User: The target is a helix-turn-helix protein from Bacillota: MIQERKVHENVELIRVAKGVTKKYIADKLGLSLQGYRHIGNGAVSLDVERLKIIADALGEDVKIFFKSELTDEVINRINNSIHNK
The starting antibody Fv is: VH: QVQLVQSGAEVKKPGSSVKVSCKASGGSISDDIISWVRQAPGQGLEWMGWIIPLFDKANYAQKFQGRVIITADESSNTAYMELNSLKSEDTAVYYCAKEMDGDDDDGGHDMDLIFDIWGQGTMVTVSS VL: DIVLTQTPLSLPVSLGDQASISCRSSQSFLYGGYPIPVHWYLQKPGQSPKLLIYKTSNRASGVPDRFSGSGSGTDFTLKISRVEAEDLGVYFCSQARYVSSLTFGAGTKLELK

A model of the two together, with the target as the first chain:
Amino acid sequence: MIQERKVHENVELIRVAKGVTKKYIADKLGLSLQGYRHIGNGAVSLDVERLKIIADALGEDVKIFFKSELTDEVINRINNSIHNK
Amino acid sequence: QVQLVQSGAEVKKPGSSVKVSCKASGGSISDDIISWVRQAPGQGLEWMGWIIPLFDKANYAQKFQGRVIITADESSNTAYMELNSLKSEDTAVYYCAKEMDGDDDDGGHDMDLIFDIWGQGTMVTVSS
Amino acid sequence: DIVLTQTPLSLPVSLGDQASISCRSSQSFLYGGYPIPVHWYLQKPGQSPKLLIYKTSNRASGVPDRFSGSGSGTDFTLKISRVEAEDLGVYFCSQARYVSSLTFGAGTKLELK
């Protein structure tokens, strides 16, 4: 059975694909690097208000993080842009 | 550099509780995972759970769920582990450990528990 | 939960020998296909564990280069190129899954023949 990724996993995949640092996101959230690290790794639950800030910081619609298929489509778009450069 | 100093050895009777402290110096542990690991005499290491003090978020190993309470006091930079309903098989050295600081240059797959700083250990003996 | 199987449980050596310790994991990947790394600790008699190797192959601060870690999938190895007296003790491998649980191997005692 195919299993959907968790929201924090999709967030981290997009952050990495876009080359955005954890520190940049942490600053937007008013957290230390370690504070964001624990949200990104799932140790601390990612609440909706923080997710909205993260989505804005990453330049994406918040909805993509709820569906791995949508997350993967964004990653593919990024990868195609890198290859066309 | 952070150092972790634990409270002293304790002798307890079956059915009682113990609370071990883990005080940090040389840096704040507020946004770190602080883990508790025990070792029965002659045995291996057994993870009990962890806390992130800043978020007051604790997570427990299944075996200890319902018997262990892990807390922290940010003002004193101290973590605590309380184990209830003690039995003779709870005789062990109890360690606290601080997670290794993460960095910002990895691939973002930081779903790991790595402990580079350990307390000296606290012997808890449970006997009649 | 992850099960870690260490072999051997006891490894008698002479000083100067090469030593190799194995750690086999019951799981190889997290969600998304990311590999699960292994970490290694040394516990000398009467002491707390100390981190030696993290994320499979990285030496912790102050760890001599005679220690090396390797592995992939479910099979991991710690090697000591030339055993010194200070290397004697019990070696533990560890893994975590999604920061939700931590597993240690049973330990390998490195001891003199």
Where do they meet?

Model: All structures and binding changes here are computed predictions, not measurements. H: and L: mark the antibody's heavy and light chains, each numbered sequentially; unprefixed residues are the target's. An acidic CDR-H3 faces Lys22 and Arg37, CDR-H1 and CDR-H2 surround His38, and CDR-L1 reaches Glu9.

User: Is H:E99Q/H:G108L a gain-of-affinity variant?

Model: No, predicted affinity is about unchanged. In CDR-H3, H:Gln99 trades an Arg37 salt bridge and a His38 hydrogen bond for a bond to Gln34. H:Leu108 adds packing against Glu12 and Val16, possibly compensating.

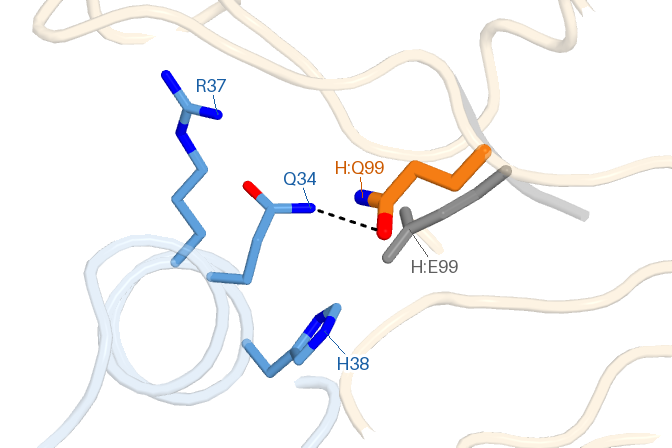
H:E99Q near Gln34, Arg37 and His38, with the old side chain gray, the new orange and target residues blue. Dashes in these pictures mark polar contacts in a single prediction; the text goes by what most predictions agree on, which may be fewer bonds.

User: Up, down, or flat: binding after H:D104A/L:Y31Q?

Model: Down, as modelled. H:Asp104 hydrogen-bonds to the backbone of Lys22 and Lys23, which alanine's side chain cannot do; only its Leu33 contact survives. L:Gln31 also loses the tyrosine's packing against Glu9.

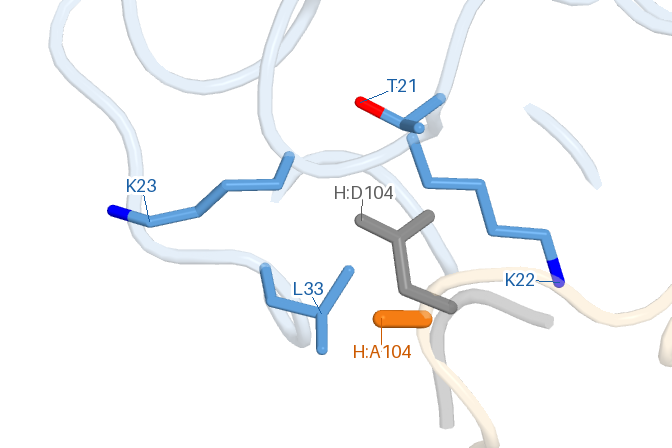
H:D104A beside Thr21, Lys22, Lys23 and Leu33.

User: Is H:I33A/H:G108P/H:M111F harmful or helpful?

Model: Neither, the prediction suggests. The smaller H:Ala33 scarcely reaches His38, and H:Asp110 loses its Lys22 salt bridge. Perhaps offsetting this, H:Pro108 meets Glu12 and Val16, while H:Phe111 contacts Ala43 instead of Asn41.

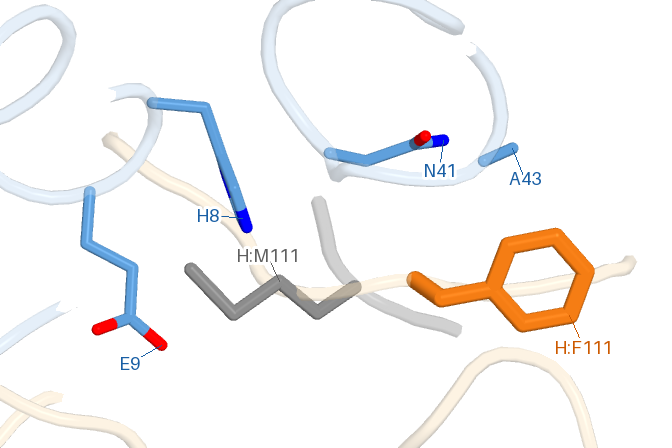
H:M111F near Asn41 and Ala43.

User: How should H:D104G/H:D110E compare with the incumbent, our best design so far?

Model: Binding is expected to be impaired. The variant cannot be placed reliably, so its contacts are unknown. Glycine removes the carboxylate facing the target's backbone, and the longer glutamate may fit Lys22 and Arg37 poorly.

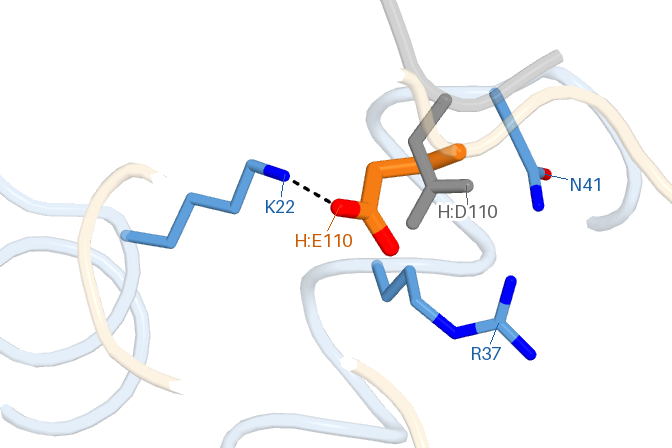
H:D110E with Lys22, Arg37 and Asn41.

User: I need a binder at least as good as the incumbent. Does H:L54Y clear that bar?

Model: Yes, it is predicted to surpass it. In CDR-H2, H:Leu54 makes no consistent contact, whereas tyrosine rests against Leu31, probably because its ring reaches farther toward that hydrophobic side chain. This becomes the incumbent.

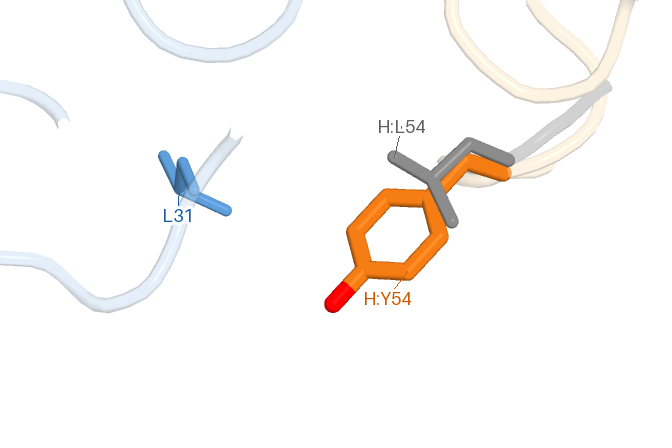
H:L54Y beside Leu31.

User: Is it true that H:D31R/H:I33V would leave binding unaffected?

Model: No, predicted binding drops sharply, and no dependable pose emerges. In CDR-H1, H:Asp31 hydrogen-bonds to Ser32 and H:Ile33 lies against His38. A long cation and a shorter hydrophobe may disturb both contacts.

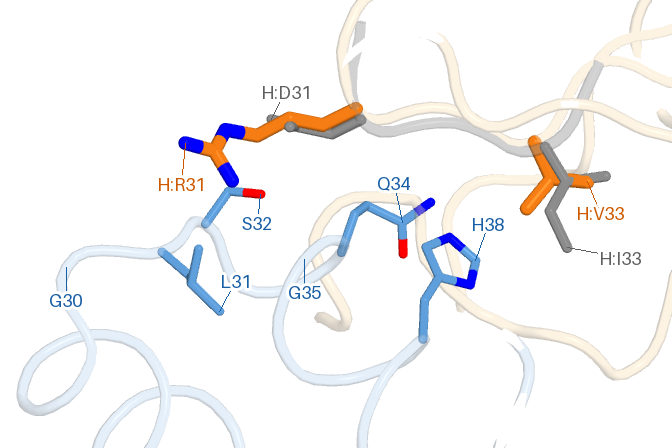
H:D31R/H:I33V laid onto the earlier pose, near Ser32, Gln34 and His38.

User: Does H:E99N/H:D112T/L:Y31K gain affinity?

Model: No, computed affinity falls greatly, with the pose uncertain. Asparagine cannot keep H:Glu99's Arg37 salt bridge, though H:E99Q loses that too without evident cost. Disturbing H:Asp112's backbone bond to Arg37, or L:Tyr31's packing against Glu9 and Leu13, may contribute.

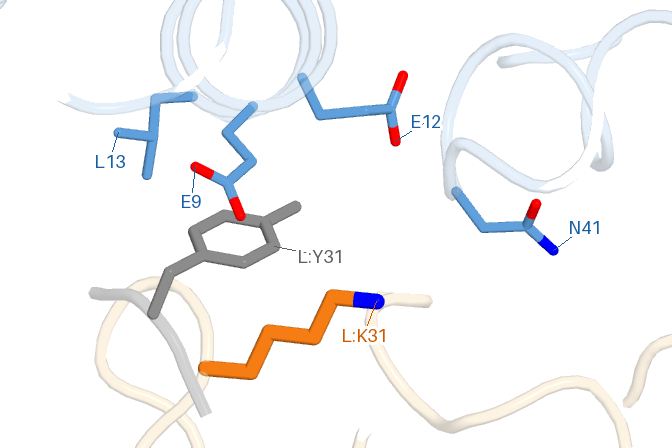
L:Y31K near Glu9, Glu12, Leu13 and Asn41.

User: Does binding go up, down, or stay flat after H:D32W/H:K57G?

Model: Flat, by prediction. H:Trp32 loses the aspartate's hydrogen bond to Gln34, and H:Gly57 gives up Val44. New packing against Gln34 by H:Asp31 and H:Asp101 may balance the losses.

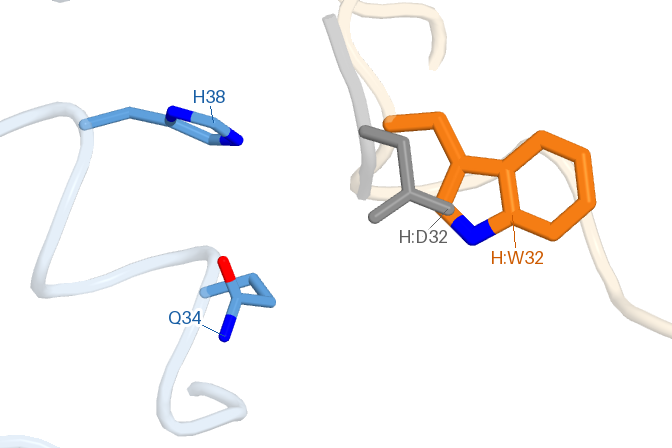
H:D32W near Gln34 and His38.

User: Is H:D31S/H:E99D/H:D110E harmful or helpful?

Model: Very harmful, according to the prediction, with no trustworthy pose. The original residues bond to Ser32, Arg37 and Lys22, among others. Two substitutions preserve charge, so reach may matter, although losing H:Asp31 could also explain it.

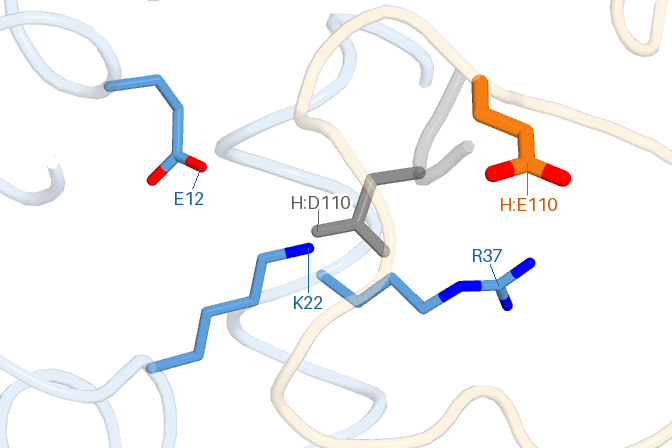
H:D110E with Glu12, Lys22 and Arg37.

User: Report the expected outcome of H:I33A/H:G102S/H:D105E.

Model: Likely comparable to the incumbent in predicted binding. H:Ser102 adds a Gln34 hydrogen bond and Leu33 packing, while H:Ala33 largely gives up His38. Either acid at H:105 only grazes Lys22.

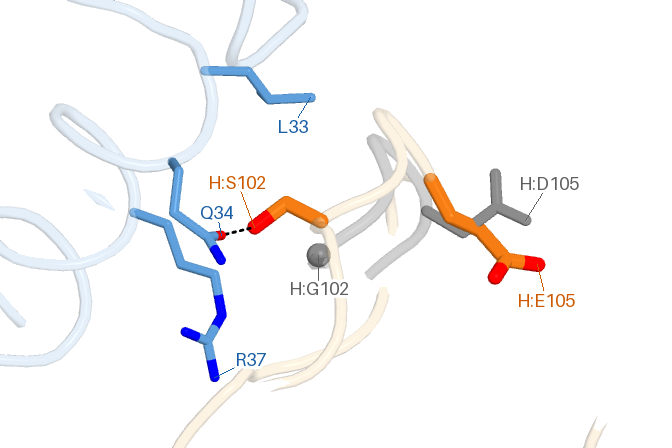
H:G102S/H:D105E with Leu33, Gln34 and Arg37.

User: Is H:G108P/L:G32N at least as good as the incumbent?

Model: Yes, it surpasses it in prediction and is carried forward. H:Pro108 settles against Glu12 and Val16, which glycine leaves free, and may stiffen CDR-H3. L:Asn32 only brushes Arg5 and Glu9. The proline also appears in an earlier neutral variant, so credit remains unassigned.

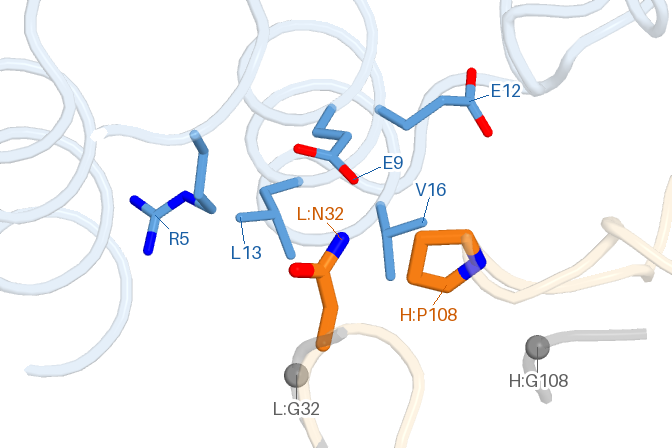
H:G108P/L:G32N near Arg5, Glu9, Glu12 and Val16, with the old binder laid onto the new pose.

User: Would H:D106K/H:H109L/H:D110W leave binding unaffected?

Model: No, modelled binding rises, making this the incumbent. Replacing an unengaged histidine, H:Leu109 nestles among Glu12, Lys22, Arg37, Gly40 and Asn41, plausibly against their nonpolar portions. H:Lys106 moves its backbone bond from Lys22 to Arg15 and contacts Gly19 and Thr21. H:Trp110 gives up the Lys22 and Arg37 salt bridges, but H:Asp105 now pairs with Lys22.

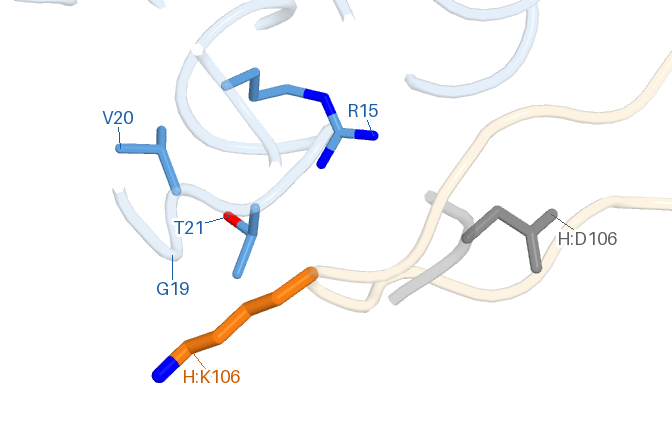
H:D106K near Arg15, Gly19 and Thr21, with the old binder laid onto the new pose.

User: Up, down, or flat after H:P108G/H:L109H?

Model: Down, as computed. H:His109 offers a hydrogen bond to Lys22 in place of leucine's broad packing. H:Pro108 makes only glancing contact by now, so losing leucine is the likelier cause, though glycine's flexibility could contribute.

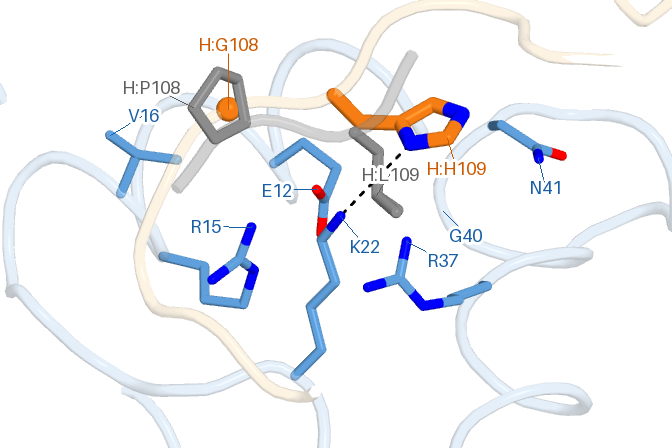
H:P108G/H:L109H among Glu12, Val16, Lys22, Arg37 and Asn41.

User: Does H:I52K/H:D101Y harm or help?

Model: It is predicted to harm greatly, leaving no reliable pose. H:Ile52 sits against His38, where lysine may bury an unpaired charge. H:Asp101 hardly meets Gln34, but a bulky replacement could reshape CDR-H3.

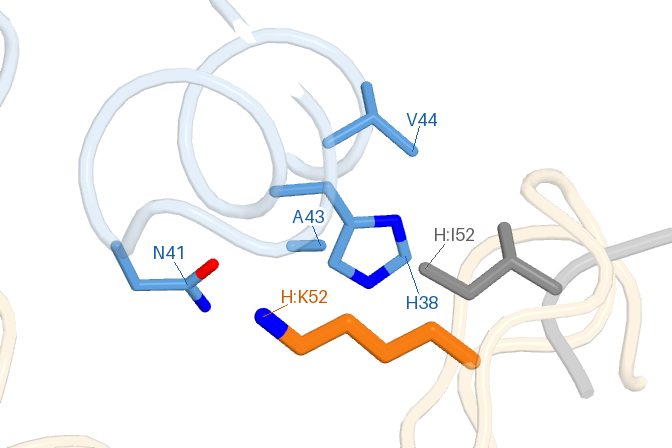
H:I52K near His38, Asn41, Ala43 and Val44.

User: What is expected of H:L109P/L:N32R relative to the incumbent?

Model: Impaired binding is expected. H:Pro109 keeps Glu12 and Asn41 but loses Lys22, Arg37 and Gly40. L:Arg32 loses asparagine's bond to the Glu9 backbone and forms no salt bridge, despite the nearby acids.

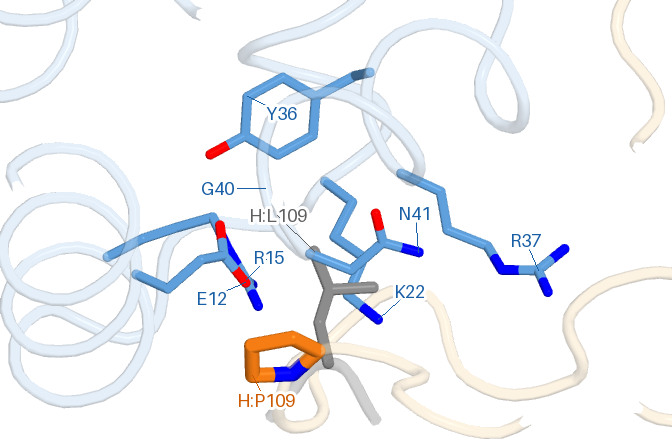
H:L109P among Glu12, Lys22, Arg37, Gly40 and Asn41.

User: Does H:D103S clear the incumbent's bar?

Model: It matches it in prediction, without replacing it. Aspartate and serine both merely skim Lys22 and Leu33, so there seems little to lose in this pose.

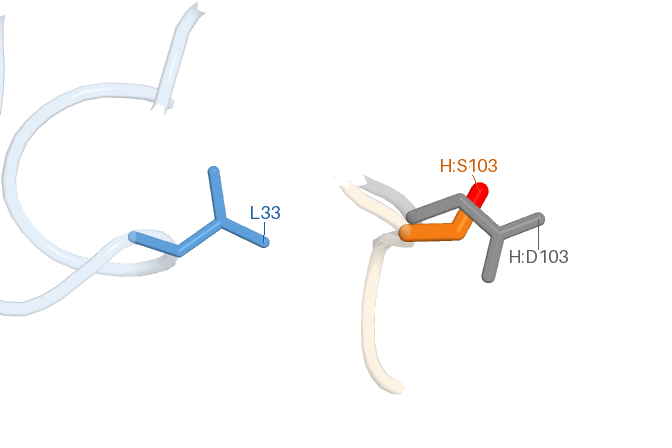
H:D103S near Leu33.

User: Is binding unaffected by H:K106Y/L:Y31R?

Model: No, predicted binding drops. H:Tyr106 still contacts Gly19 and Thr21 but loses the backbone bond to Arg15. L:Arg31 loses tyrosine's bond to the Asn41 backbone, and neighbouring L:Asn32 loosens from Glu9 and Leu13.

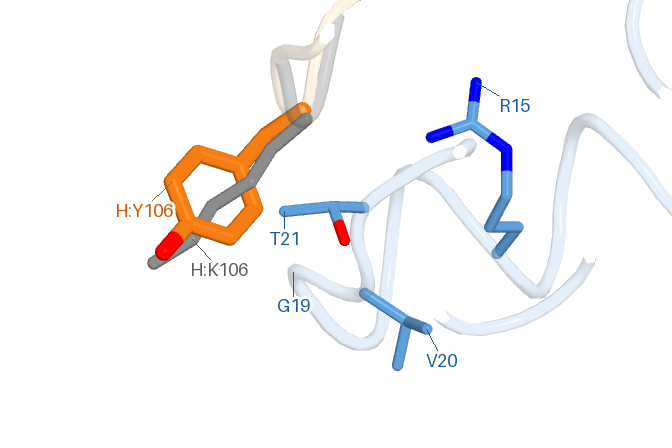
H:K106Y near Arg15, Gly19, Val20 and Thr21.

User: Is H:D32Y/H:M111F a gain-of-affinity variant?

Model: Yes, predicted affinity improves, and both substitutions are kept. H:Tyr32 leans on Gln34, which aspartate only grazes, and H:Phe111 covers Ala43 as well as Asn41. H:Asp103 gains salt bridges to Lys22 and Arg37. H:M111F also occurs in a neutral variant, so neither ring earns sole credit.

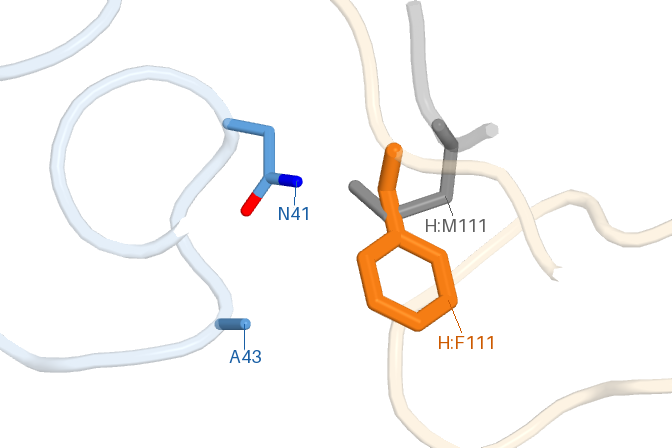
H:M111F beside Asn41 and Ala43.

User: Which design is best overall?

Model: The one carrying H:D32Y/H:L54Y/H:D106K/H:G108P/H:H109L/H:D110W/H:M111F/L:G32N. It is predicted to bind far better than the start, with a confidently modelled interface.

Its sequence is: VH: QVQLVQSGAEVKKPGSSVKVSCKASGGSISDYIISWVRQAPGQGLEWMGWIIPYFDKANYAQKFQGRVIITADESSNTAYMELNSLKSEDTAVYYCAKEMDGDDDKGPLWFDLIFDIWGQGTMVTVSS VL: DIVLTQTPLSLPVSLGDQASISCRSSQSFLYNGYPIPVHWYLQKPGQSPKLLIYKTSNRASGVPDRFSGSGSGTDFTLKISRVEAEDLGVYFCSQARYVSSLTFGAGTKLELK

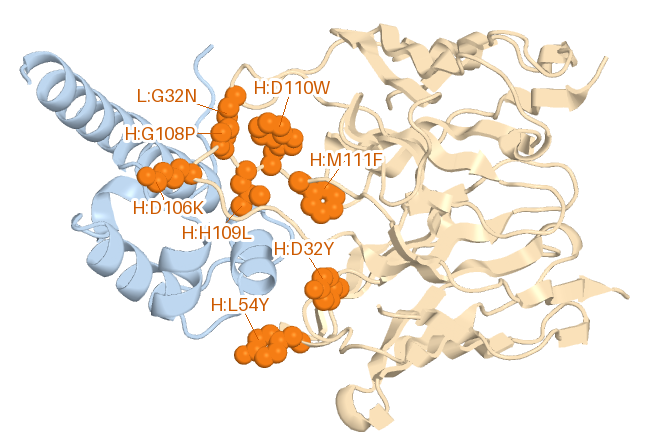
The final complex, with the target pale blue, the binder pale orange and side chains differing from the start as orange spheres.

User: What does this target want from a binder?

Model: The predictions favor hydrophobic and aromatic packing across Leu31, His38, Ala43 and Val44, supplied by H:Trp50, H:Ile52, H:Tyr54, H:Phe55 and H:Phe111, with H:Tyr32 against Gln34. Only H:Tyr54's benefit is isolated. They also favor leucine at H:109, between Lys22 and Arg37, with CDR-H3 acids nearby to pair with those charges; which acids do so can vary. Aspartates at H:31 and H:104 appear suited to Ser32 and the Lys23 backbone, respectively, and tyrosine at L:31 to Glu9.

They disfavor variants with positive charges at H:31, H:52, L:31 or L:32, a truncated H:104, glutamate at H:110, or histidine or proline replacing H:Leu109. Each of those comes with other substitutions, so individual blame remains an inference.